The site considered here, on adenosylcobinamide kinase from Candidatus Borkfalkia, mixes acidic side chains with small residues and exposed backbone. An antibody Fv that covers it must compensate these polar groups for the water they lose, while finding enough nonpolar surface to rest against.

The target sequence is: MLTLVIGGRSQGKIEFIRTQFGLSDAEIVSASQIDAYPSARALVHLEELVRERGGAALSALEEWLASEDRIVCCDEVGLGVVPVDRAEREYRDEVGKTLCALAARAERVYRVIAGIGQRIK

The starting Fv is: VH: DVQLVESGGGLVQPGGSRKLSCAASGFTFSKHRMHWVRQAPEKGLEWVAYISSKSSSTYYADTVKGRFTISRDNPKNTLFLQMTSLRSEDTAMYYCARQIYYSGSRYYGGFVWGAGTTVTVSS VL: DIQLTQSPASLAVSLGQRVTISCRASESVQMGNRIHLQWYQQKPGQPPKLLIYANTNLESGVPARFSGSGSGTDFSLNIHPVEEDDIAMYFCQQGVRYPATFGGGTKLEIK

Predicted structure:
Amino acid sequence: MLTLVIGGRSQGKIEFIRTQFGLSDAEIVSASQIDAYPSARALVHLEELVRERGGAALSALEEWLASEDRIVCCDEVGLGVVPVDRAEREYRDEVGKTLCALAARAERVYRVIAGIGQRIK
Amino acid sequence: DVQLVESGGGLVQPGGSRKLSCAASGFTFSKHRMHWVRQAPEKGLEWVAYISSKSSSTYYADTVKGRFTISRDNPKNTLFLQMTSLRSEDTAMYYCARQIYYSGSRYYGGFVWGAGTTVTVSS
Amino acid sequence: DIQLTQSPASLAVSLGQRVTISCRASESVQMGNRIHLQWYQQKPGQPPKLLIYANTNLESGVPARFSGSGSGTDFSLNIHPVEEDDIAMYFCQQGVRYPATFGGGTKLEIK
């Protein structure tokens, strides 16, 4: 089962994951650290992995995404004013593409606003 | 039955290079994460590197980072370790290892080991 | 990195006796209810062979006289009754995160 948790920056997504799914801090790992922590139950800050690897971020997760009971957490970075810098626009677009791909695959999608998770899939 | 057969070891001088190969059979090679693990008489077992099933991810022990490159050829069921800038502390038996997976693609980090090949780095 | 410390480094016992080998991790190798600790047997001239995965599960074909126990950072391999075929080195290994690490080994002999 794949669960996707999205929401704006600082909306309490990680605490929501911890309480909603009963995970310990050790089970929750930054997506940028997946190469060293393939046993993680939840990956957070997927937007940071996308910044590092661009469109290859999903490829880096391929073996982990095949496991059971996975949770992925990502900031919604496409909100607000369009960045002037081309690199920032491309990053924003790539996070959006990645989130669309994950949402299509996920059995559950939550959006977290002010610490409150709403199931949207 | 699973078989992992390493080759390419031997004597090499410090600063030299060597490429190890591992021929795999008895399982679907392209679905498994593969590893190199080495064993020195005085230092015991040391994990060296892994490569994901489709080569999208690699990871190295700090002791070999920048000097060793893990790669694979899935059509040929072959794992490789390219070693450069070899040092005396790299002297070891090198094992090819397959990641073990259990029901539901679950894993606990265990290995199935090949026969090993010896690399000796000596003047 | 997670260091694994095995004790004793070697021991000799009579056939039929119980052996307990300790493995202590510098950090937890447990992630939720999943323990990422393995035990291997290595006979002279052979590669390591998996005995126990996830602390307590016997690998297929391994005799029931082998068992694992422990949690958190403290783990034990038990062999009872000890048989001649058990003369080997024994290693613990964690796979909770990379680099994967191994204990220093325990040599078992029959006196």
């Amino acid at each position: 089962m794949l669960t996707l948790v999205i929401g704006g920056r600082s909306q309490g997504k990680i605490e929501f994951i911890r309480t909603q799914f009963g995970l310990s801090d050790a089970e929750i790992v930054s997506a940028s650290q997946i190469d060293a922590y393939p046993s993680a139950r939840a990956l957070v800050h997927l937007e940071e992995l996308v910044r590092e690897r661009g469109g290859a971020a999903l490829s880096a997760l391929e073996e982990w995404l095949a496991s059971e009971d996975r949770i992925v957490c990502c900031d919604e970075v496409g909100l607000g004013v369009v960045p002037v810098d081309r690199a920032e626009r491309e990053y924003r677009d790539e996070v959006g593409k990645t989130l669309c791909a994950l949402a299509a695959r996920a059995e559950r999608v939550y959006r977290v606003i002010a610490g409150i998770g709403q199931r949207i899939k | 039955d699973v078989q992992l057969v390493e080759s390419g070891g031997g004597l090499v001088q410090p600063g030299g290079s060597r490429k190890l190969s591992c021929a795999a059979s008895g399982f679907t090679f392209s679905k498994h994460r593969m590893h190199w693990v080495r064993q020195a008489p005085e230092k015991g077992l040391e994990w060296v590197a892994y490569i994901s099933s489709k080569s999208s991810s690699t990871y190295y022990a700090d002791t070999v980072k920048g000097r060793f490159t893990i790669s694979r050829d899935n059509p040929k069921n072959t794992l490789f370790l390219q070693m450069t800038s070899l040092r005396s502390e790299d002297t070891a038996m090198y094992y090819c290892a397959r990641q073990i997976y259990y029901s539901g693609s679950r894993y606990y980090g265990g290995f199935v080991w090949g026969a090993g090949t010896t690399v000796t780095v000596s003047s | 990195d997670i260091q694994l410390t095995q004790s004793p480094a070697s021991l000799a016992v009579s056939l039929g006796q119980r052996v307990t080998i300790s493995c202590r991790a510098s950090e937890s190798v447990q992630m939720g209810n999943r323990i990422h600790l393995q035990w291997y047997q290595q006979k002279p001239g052979q590669p390591p062979k998996l005995l126990i995965y996830a602390n307590t599960n016997l690998e297929s074909g391994v005799p029931a006289r082998f068992s694992g126990s422990g949690s958190g950072t403290d783990f034990s391999l038990n062999i009872h009754p000890v048989e001649e075929d058990d003369i080997a080195m024994y290693f613990c290994q964690q796979g909770v995160r990379y680099p994967a690490t191994f204990g220093g080994g325990t040599k078992l002999e029959i006196k």

All structures and outcomes below come from computation, and none has been checked by experiment. Residues are numbered sequentially along each chain.

Initially, heavy-chain Arg33 and Ser53 engage target Glu63, while heavy-chain Tyr50, Ser57 and Tyr59 surround target Asp35. Heavy-chain Tyr107 and light-chain residues 96 to 98 cover the target from Ala36 to Ser39. Each mutant is compared with the working design, the best so far, and its replacements are carried forward only if it improves on that design.

The heavy-chain S52R/S57K mutant is predicted to bind far less avidly than the working design. Ser52 grazes target Glu63, and Ser57 hydrogen-bonds to target Asp35. Positive charges might seem suited to these acids, but the mutant has no reliable placement, suggesting that such long side chains do not fit.

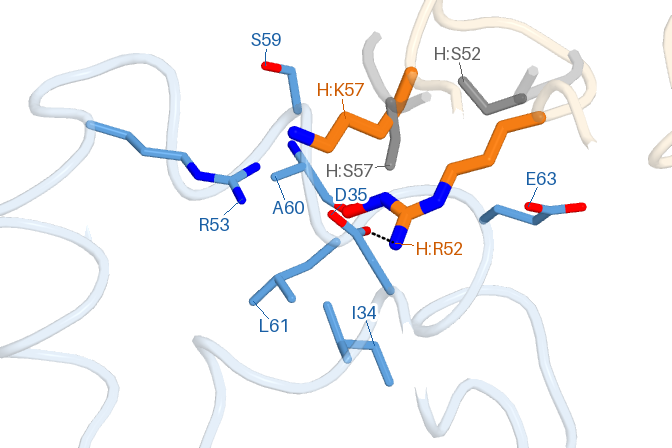
Heavy-chain S52R/S57K is shown near target Asp35 and Glu63, with old side chains in gray, new ones in orange and target residues in blue. Dashes in these pictures mark polar contacts in a single prediction; the description keeps to bonds found in a majority of the models.

Against the target, heavy-chain S105Q with light-chain V96L is predicted to perform worse. Ser105 only brushes target Ala66 and Ser67, and Val96 bonds to target Ser39 through its backbone, which leucine could also do. The new complex is uncertain, and the old contacts do not explain the loss.

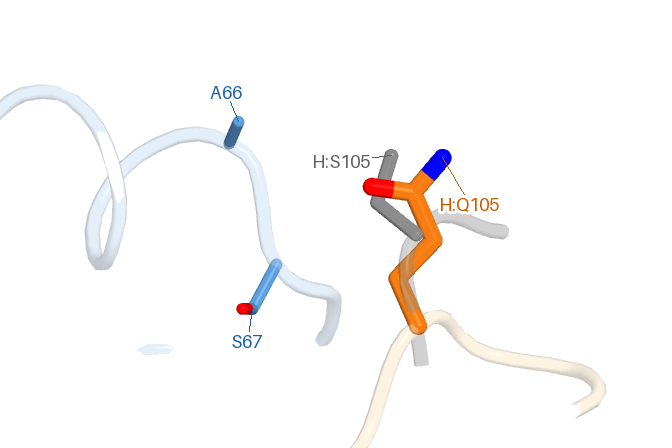
Heavy-chain S105Q is shown beside target Ala66 and Ser67.

For this binder, heavy-chain S57G with light-chain G32Q is expected to hinder binding severely. The first removes the hydroxyl that bonds to target Asp35, and the second adds bulk beside target Glu27. Either could be responsible, as no dependable structure emerges.

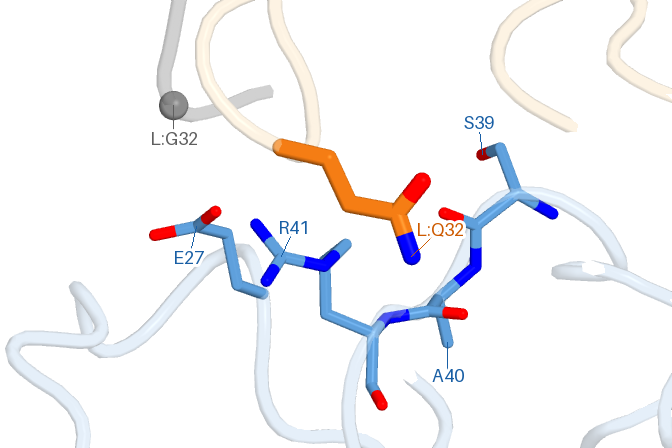
Light-chain G32Q is overlaid on the earlier pose near target Glu27 and Ser39.

The heavy-chain S57Y/Y107W mutant is predicted to bind much less avidly. Large rings replace both the serine at target Asp35 and the tyrosine lying against target Pro38 and Ser39. Crowding is plausible, although the mutant's position remains unsettled.

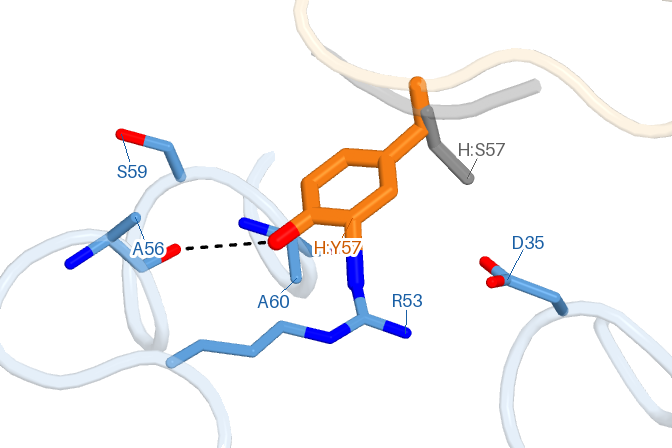
Heavy-chain S57Y is shown among target Asp35, Arg53 and Ala60.

The heavy-chain S52W/Y107F variant performs worse than the working design in the prediction. Tryptophan may be too large for the space beside target Glu63, while phenylalanine keeps the ring that meets target Pro38 but lacks its hydroxyl. Neither new side chain can be placed with assurance.

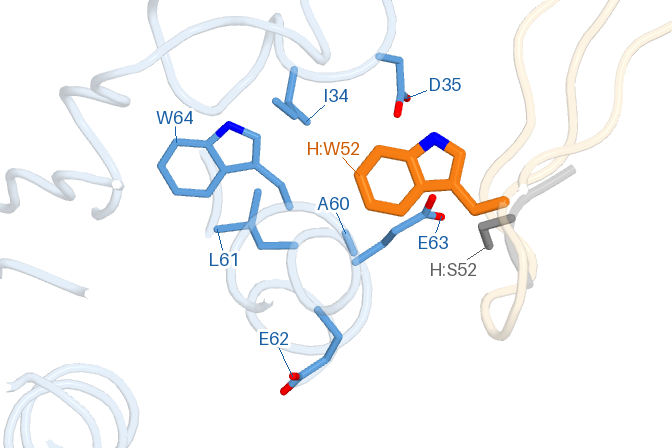
Heavy-chain S52W is shown near target Ile34, Ala60 and Glu63.

Combining heavy-chain Y107G with light-chain Y98D is expected to hinder binding greatly. Both tyrosines rest against target Pro38, and Tyr98 also covers target Ala36. Aromatic faces pair well with proline, so their removal may be why no convincing complex forms.

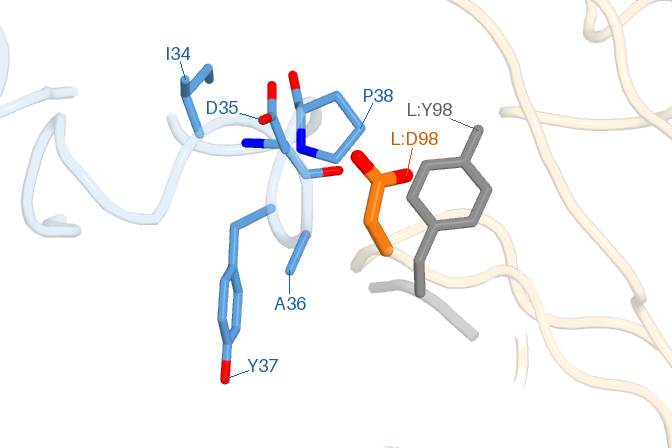
Light-chain Y98D is overlaid on the earlier pose beside target Ala36 and Pro38.

The heavy-chain R33V/S105T/Y107R mutant is predicted to bind far less avidly. Valine cannot reproduce the salt bridge from Arg33 to target Glu63, and the ring against target Pro38 is again removed. These losses seem likelier causes than the peripheral threonine, but the new geometry is unresolved.

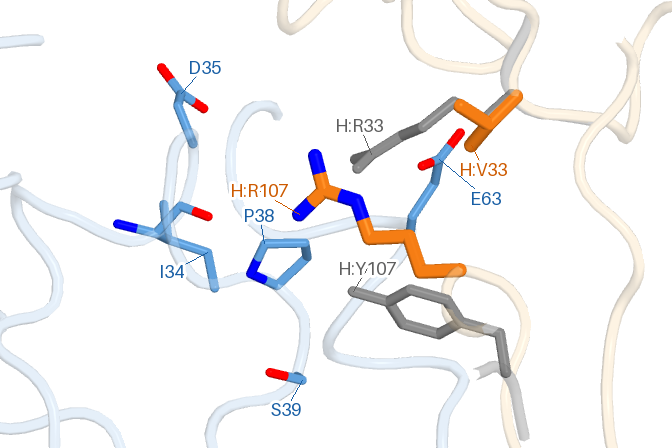
Heavy-chain R33V/Y107R is overlaid on the earlier pose with target Pro38, Ser39 and Glu63.

Against the target, heavy-chain S56G/Y59F with light-chain Y98D is computed to perform far worse. Ser56 normally bonds to the backbone of target Ser59, and both tyrosines touch target Ala36. No clear arrangement results, perhaps because the serine side chain is gone and a carboxylate replaces a ring near an already acidic surface.

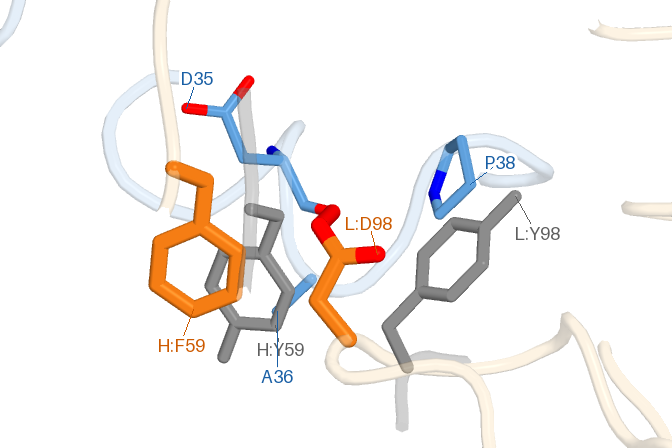
Light-chain Y98D and heavy-chain Y59F are shown with target Asp35, Ala36 and Pro38.

For this binder, heavy-chain Y50F/S57T/Y101R is expected to hinder binding sharply. Phenylalanine lacks the hydroxyl with which Tyr50 bonds to the backbone of target Asp35, and threonine adds a branch beside that same residue. Tyr101 only skims target Glu63, so disruption around Asp35 is the likelier cause, though no trustworthy structure confirms it.

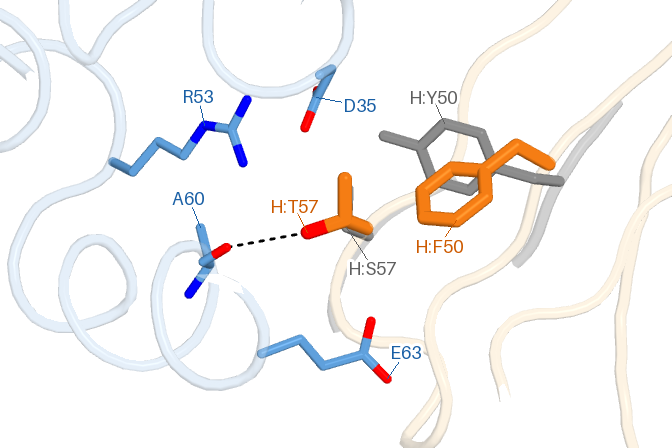
Heavy-chain Y50F/S57T is shown near target Asp35 and Ala60.

The heavy-chain S52T/S57N mutant is predicted to bind more avidly, and it becomes the working design. Thr52 rests against target Glu63, which serine scarcely reaches. Asn57 keeps the hydrogen bond to target Asp35 and also meets target Ala60, bonding to its backbone. Elsewhere, heavy-chain Arg106 settles against target Glu68. Modest enlargement appears to fill space while preserving polar partners, although neither replacement can be credited alone.

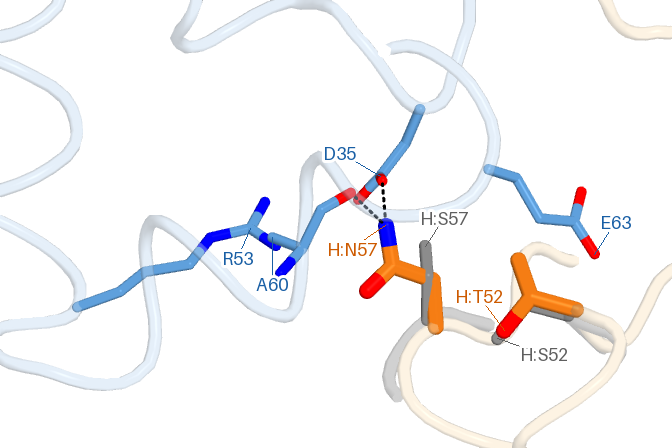
Heavy-chain S52T/S57N is shown with target Asp35, Ala60 and Glu63.

The heavy-chain Y50M/T52K/S53Y variant is predicted to perform far worse than this new working design. It gives up the Tyr50 hydroxyl at target Asp35 and puts bulky residues where Thr52 and Ser53 meet target Glu63. Lost bonding and crowding could both underlie its ill-defined placement.

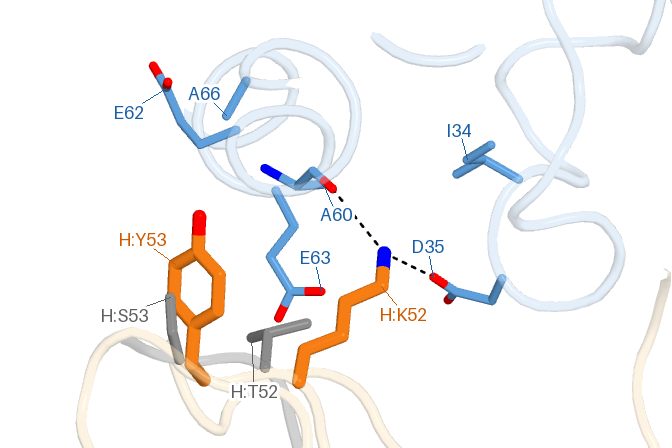
Heavy-chain T52K/S53Y is shown near target Glu62 and Glu63.

For this binder, heavy-chain Y101M/R106H is predicted to be roughly binding-neutral, and it is not retained. Met101 makes no lasting contact, and His106 exchanges the salt bridge to target Glu68 for glancing contacts with target Trp64, Ser67 and Arg70. Heavy-chain Asn57 gains packing against target Asp35, while heavy-chain Tyr107 loses a hydrogen bond to the backbone of target Pro38. The salt bridge seems dispensable, as solvent-exposed ion pairs often are.

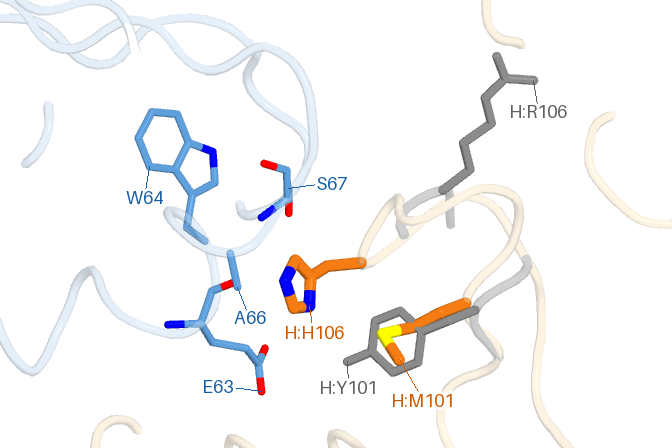
Heavy-chain Y101M/R106H is shown near target Glu63, Trp64 and Ser67, with the old binder overlaid on the new pose.

The heavy-chain N57F/G104A/S105R mutant is expected to bind less avidly. Phe57 lies against target Ile34, Asp35, Arg53 and Ala60 but cannot make the hydrogen bonds of asparagine. Ala104 and Arg105 meet target Glu68 and Ala66, respectively. Among other rearrangements, heavy-chain Ser56 switches its bonding from target Ser59 to Arg53, and tyrosine packing on target Ala36 and Pro38 is reduced. The added contact apparently fails to repay these losses.

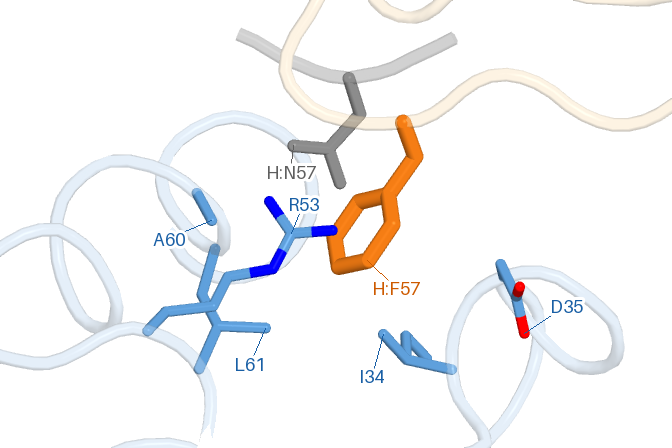
Heavy-chain N57F is shown among target Ile34, Asp35, Arg53 and Ala60.

Against the target, heavy-chain Y101R/G104S/R106K is computed to perform about on par with the working design, which stays unchanged. Arg101 and Ser104 find no stable partner, and Lys106 touches target Glu68 without the former salt bridge. This again suggests a tolerant edge of the interface.

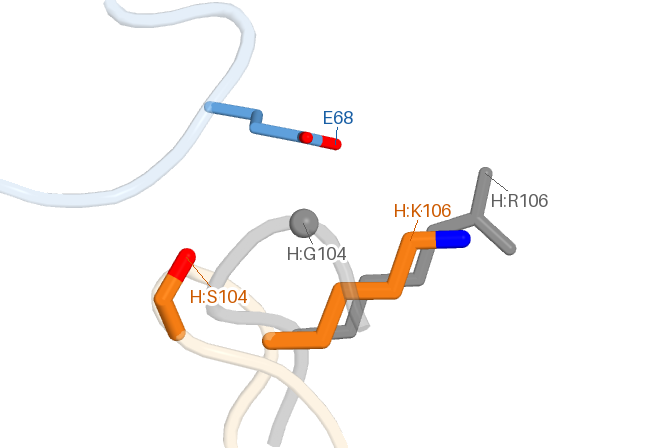
Heavy-chain G104S/R106K is shown beside target Glu68.

Heavy-chain Y50S with light-chain V96D is predicted to hinder binding severely. Serine is probably too short to reach the backbone of target Asp35 as tyrosine does, and aspartate brings a charge to where valine bonds with target Ser39. The resulting complex is too uncertain to test either explanation.

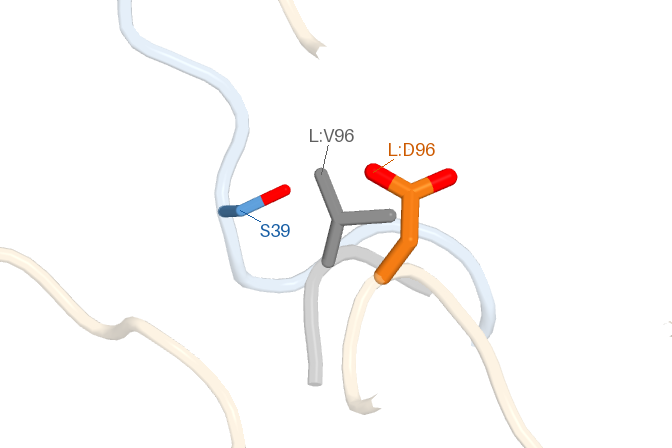
Light-chain V96D is shown beside target Ser39.

The heavy-chain Y59H/S105N mutant is expected to bind far less avidly. His59 keeps contact with target Asp35 but loses target Ala36. Meanwhile, Asn105 gains a hydrogen bond to the backbone of target Ala66, and heavy-chain Asn57 gains one to target Arg53. These contacts do not account for so large a decline.

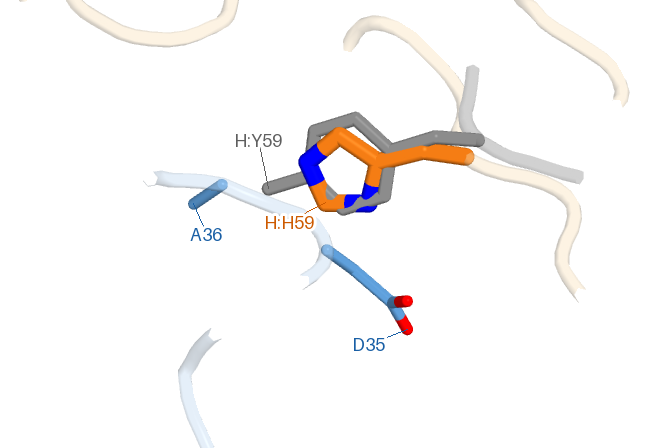
Heavy-chain Y59H is shown with target Asp35 and Ala36.

Against the target, heavy-chain S53P/Y59V with light-chain R97P is predicted to perform better, and all three replacements are kept. Pro53 trades hydrogen bonds to target Glu63 for packing, and Val59 touches target Asp35 but not Ala36. Pro97 covers target Ala36 as well as Tyr37, which arginine already meets. The binder shifts, so that heavy-chain Tyr101 bonds to target Glu63, and heavy-chain Arg33 and Tyr108 take over target Pro38 from heavy-chain Tyr107. The prolines may stiffen their loops in a suitable shape, but the individual contributions are unknown.

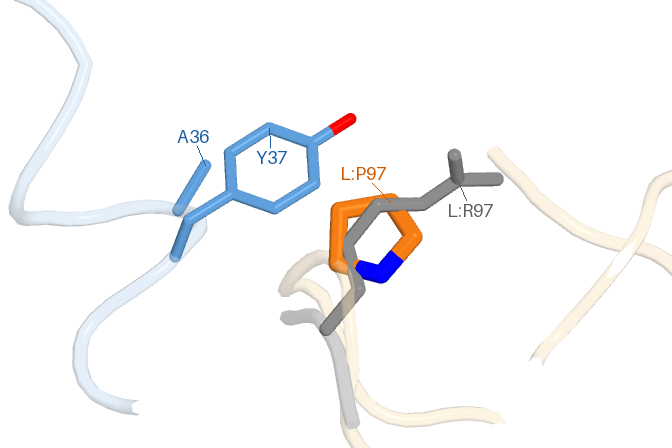
Light-chain R97P is shown with target Ala36 and Tyr37.

The best design overall thus carries heavy-chain S52T/S53P/S57N/Y59V and light-chain R97P. It is predicted to bind far better than the starting Fv, with moderate confidence in the modelled interface.

Its sequence is: VH: DVQLVESGGGLVQPGGSRKLSCAASGFTFSKHRMHWVRQAPEKGLEWVAYITPKSSNTVYADTVKGRFTISRDNPKNTLFLQMTSLRSEDTAMYYCARQIYYSGSRYYGGFVWGAGTTVTVSS VL: DIQLTQSPASLAVSLGQRVTISCRASESVQMGNRIHLQWYQQKPGQPPKLLIYANTNLESGVPARFSGSGSGTDFSLNIHPVEEDDIAMYFCQQGVPYPATFGGGTKLEIK

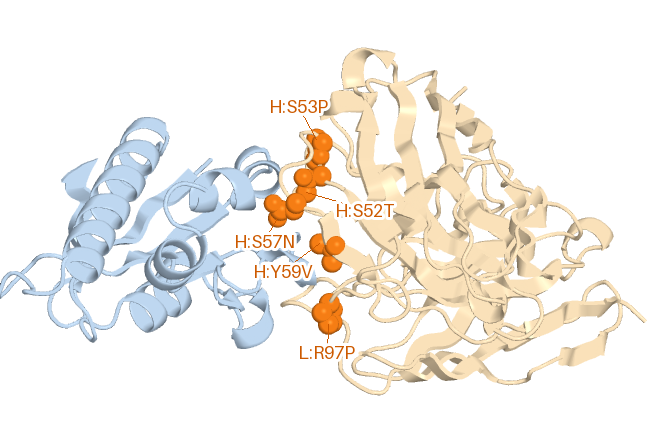
The final complex is shown with the target in pale blue, the binder in pale orange and the replaced side chains as orange spheres.

The predictions favor a binder that serves three parts of this target. Around target Asp35 and Ala60, they favor well-placed hydrogen-bond donors: tyrosine at heavy-chain position 50 and asparagine at 57, with heavy-chain Ser56 bonding to the neighboring backbone. At target Glu63, they favor the charge of heavy-chain Arg33, supported by compact residues at heavy-chain positions 52 and 53. Along target Ala36 to Ser39, they favor rings, supplied by light-chain Pro97 and Tyr98 and a tyrosine of the third heavy-chain hypervariable loop.

Heavy-chain positions 101, 104 and 106 appear more tolerant, at least before the binder shifts. The predictions disfavor long or bulky side chains at heavy-chain positions 52 and 57, even positively charged ones, as well as loss of heavy-chain Tyr50 and aspartate at light-chain position 96 or 98. Because every mutant combines replacements, these preferences are inferred from recurring patterns, which suggest that close fit matters more here than added positive charge.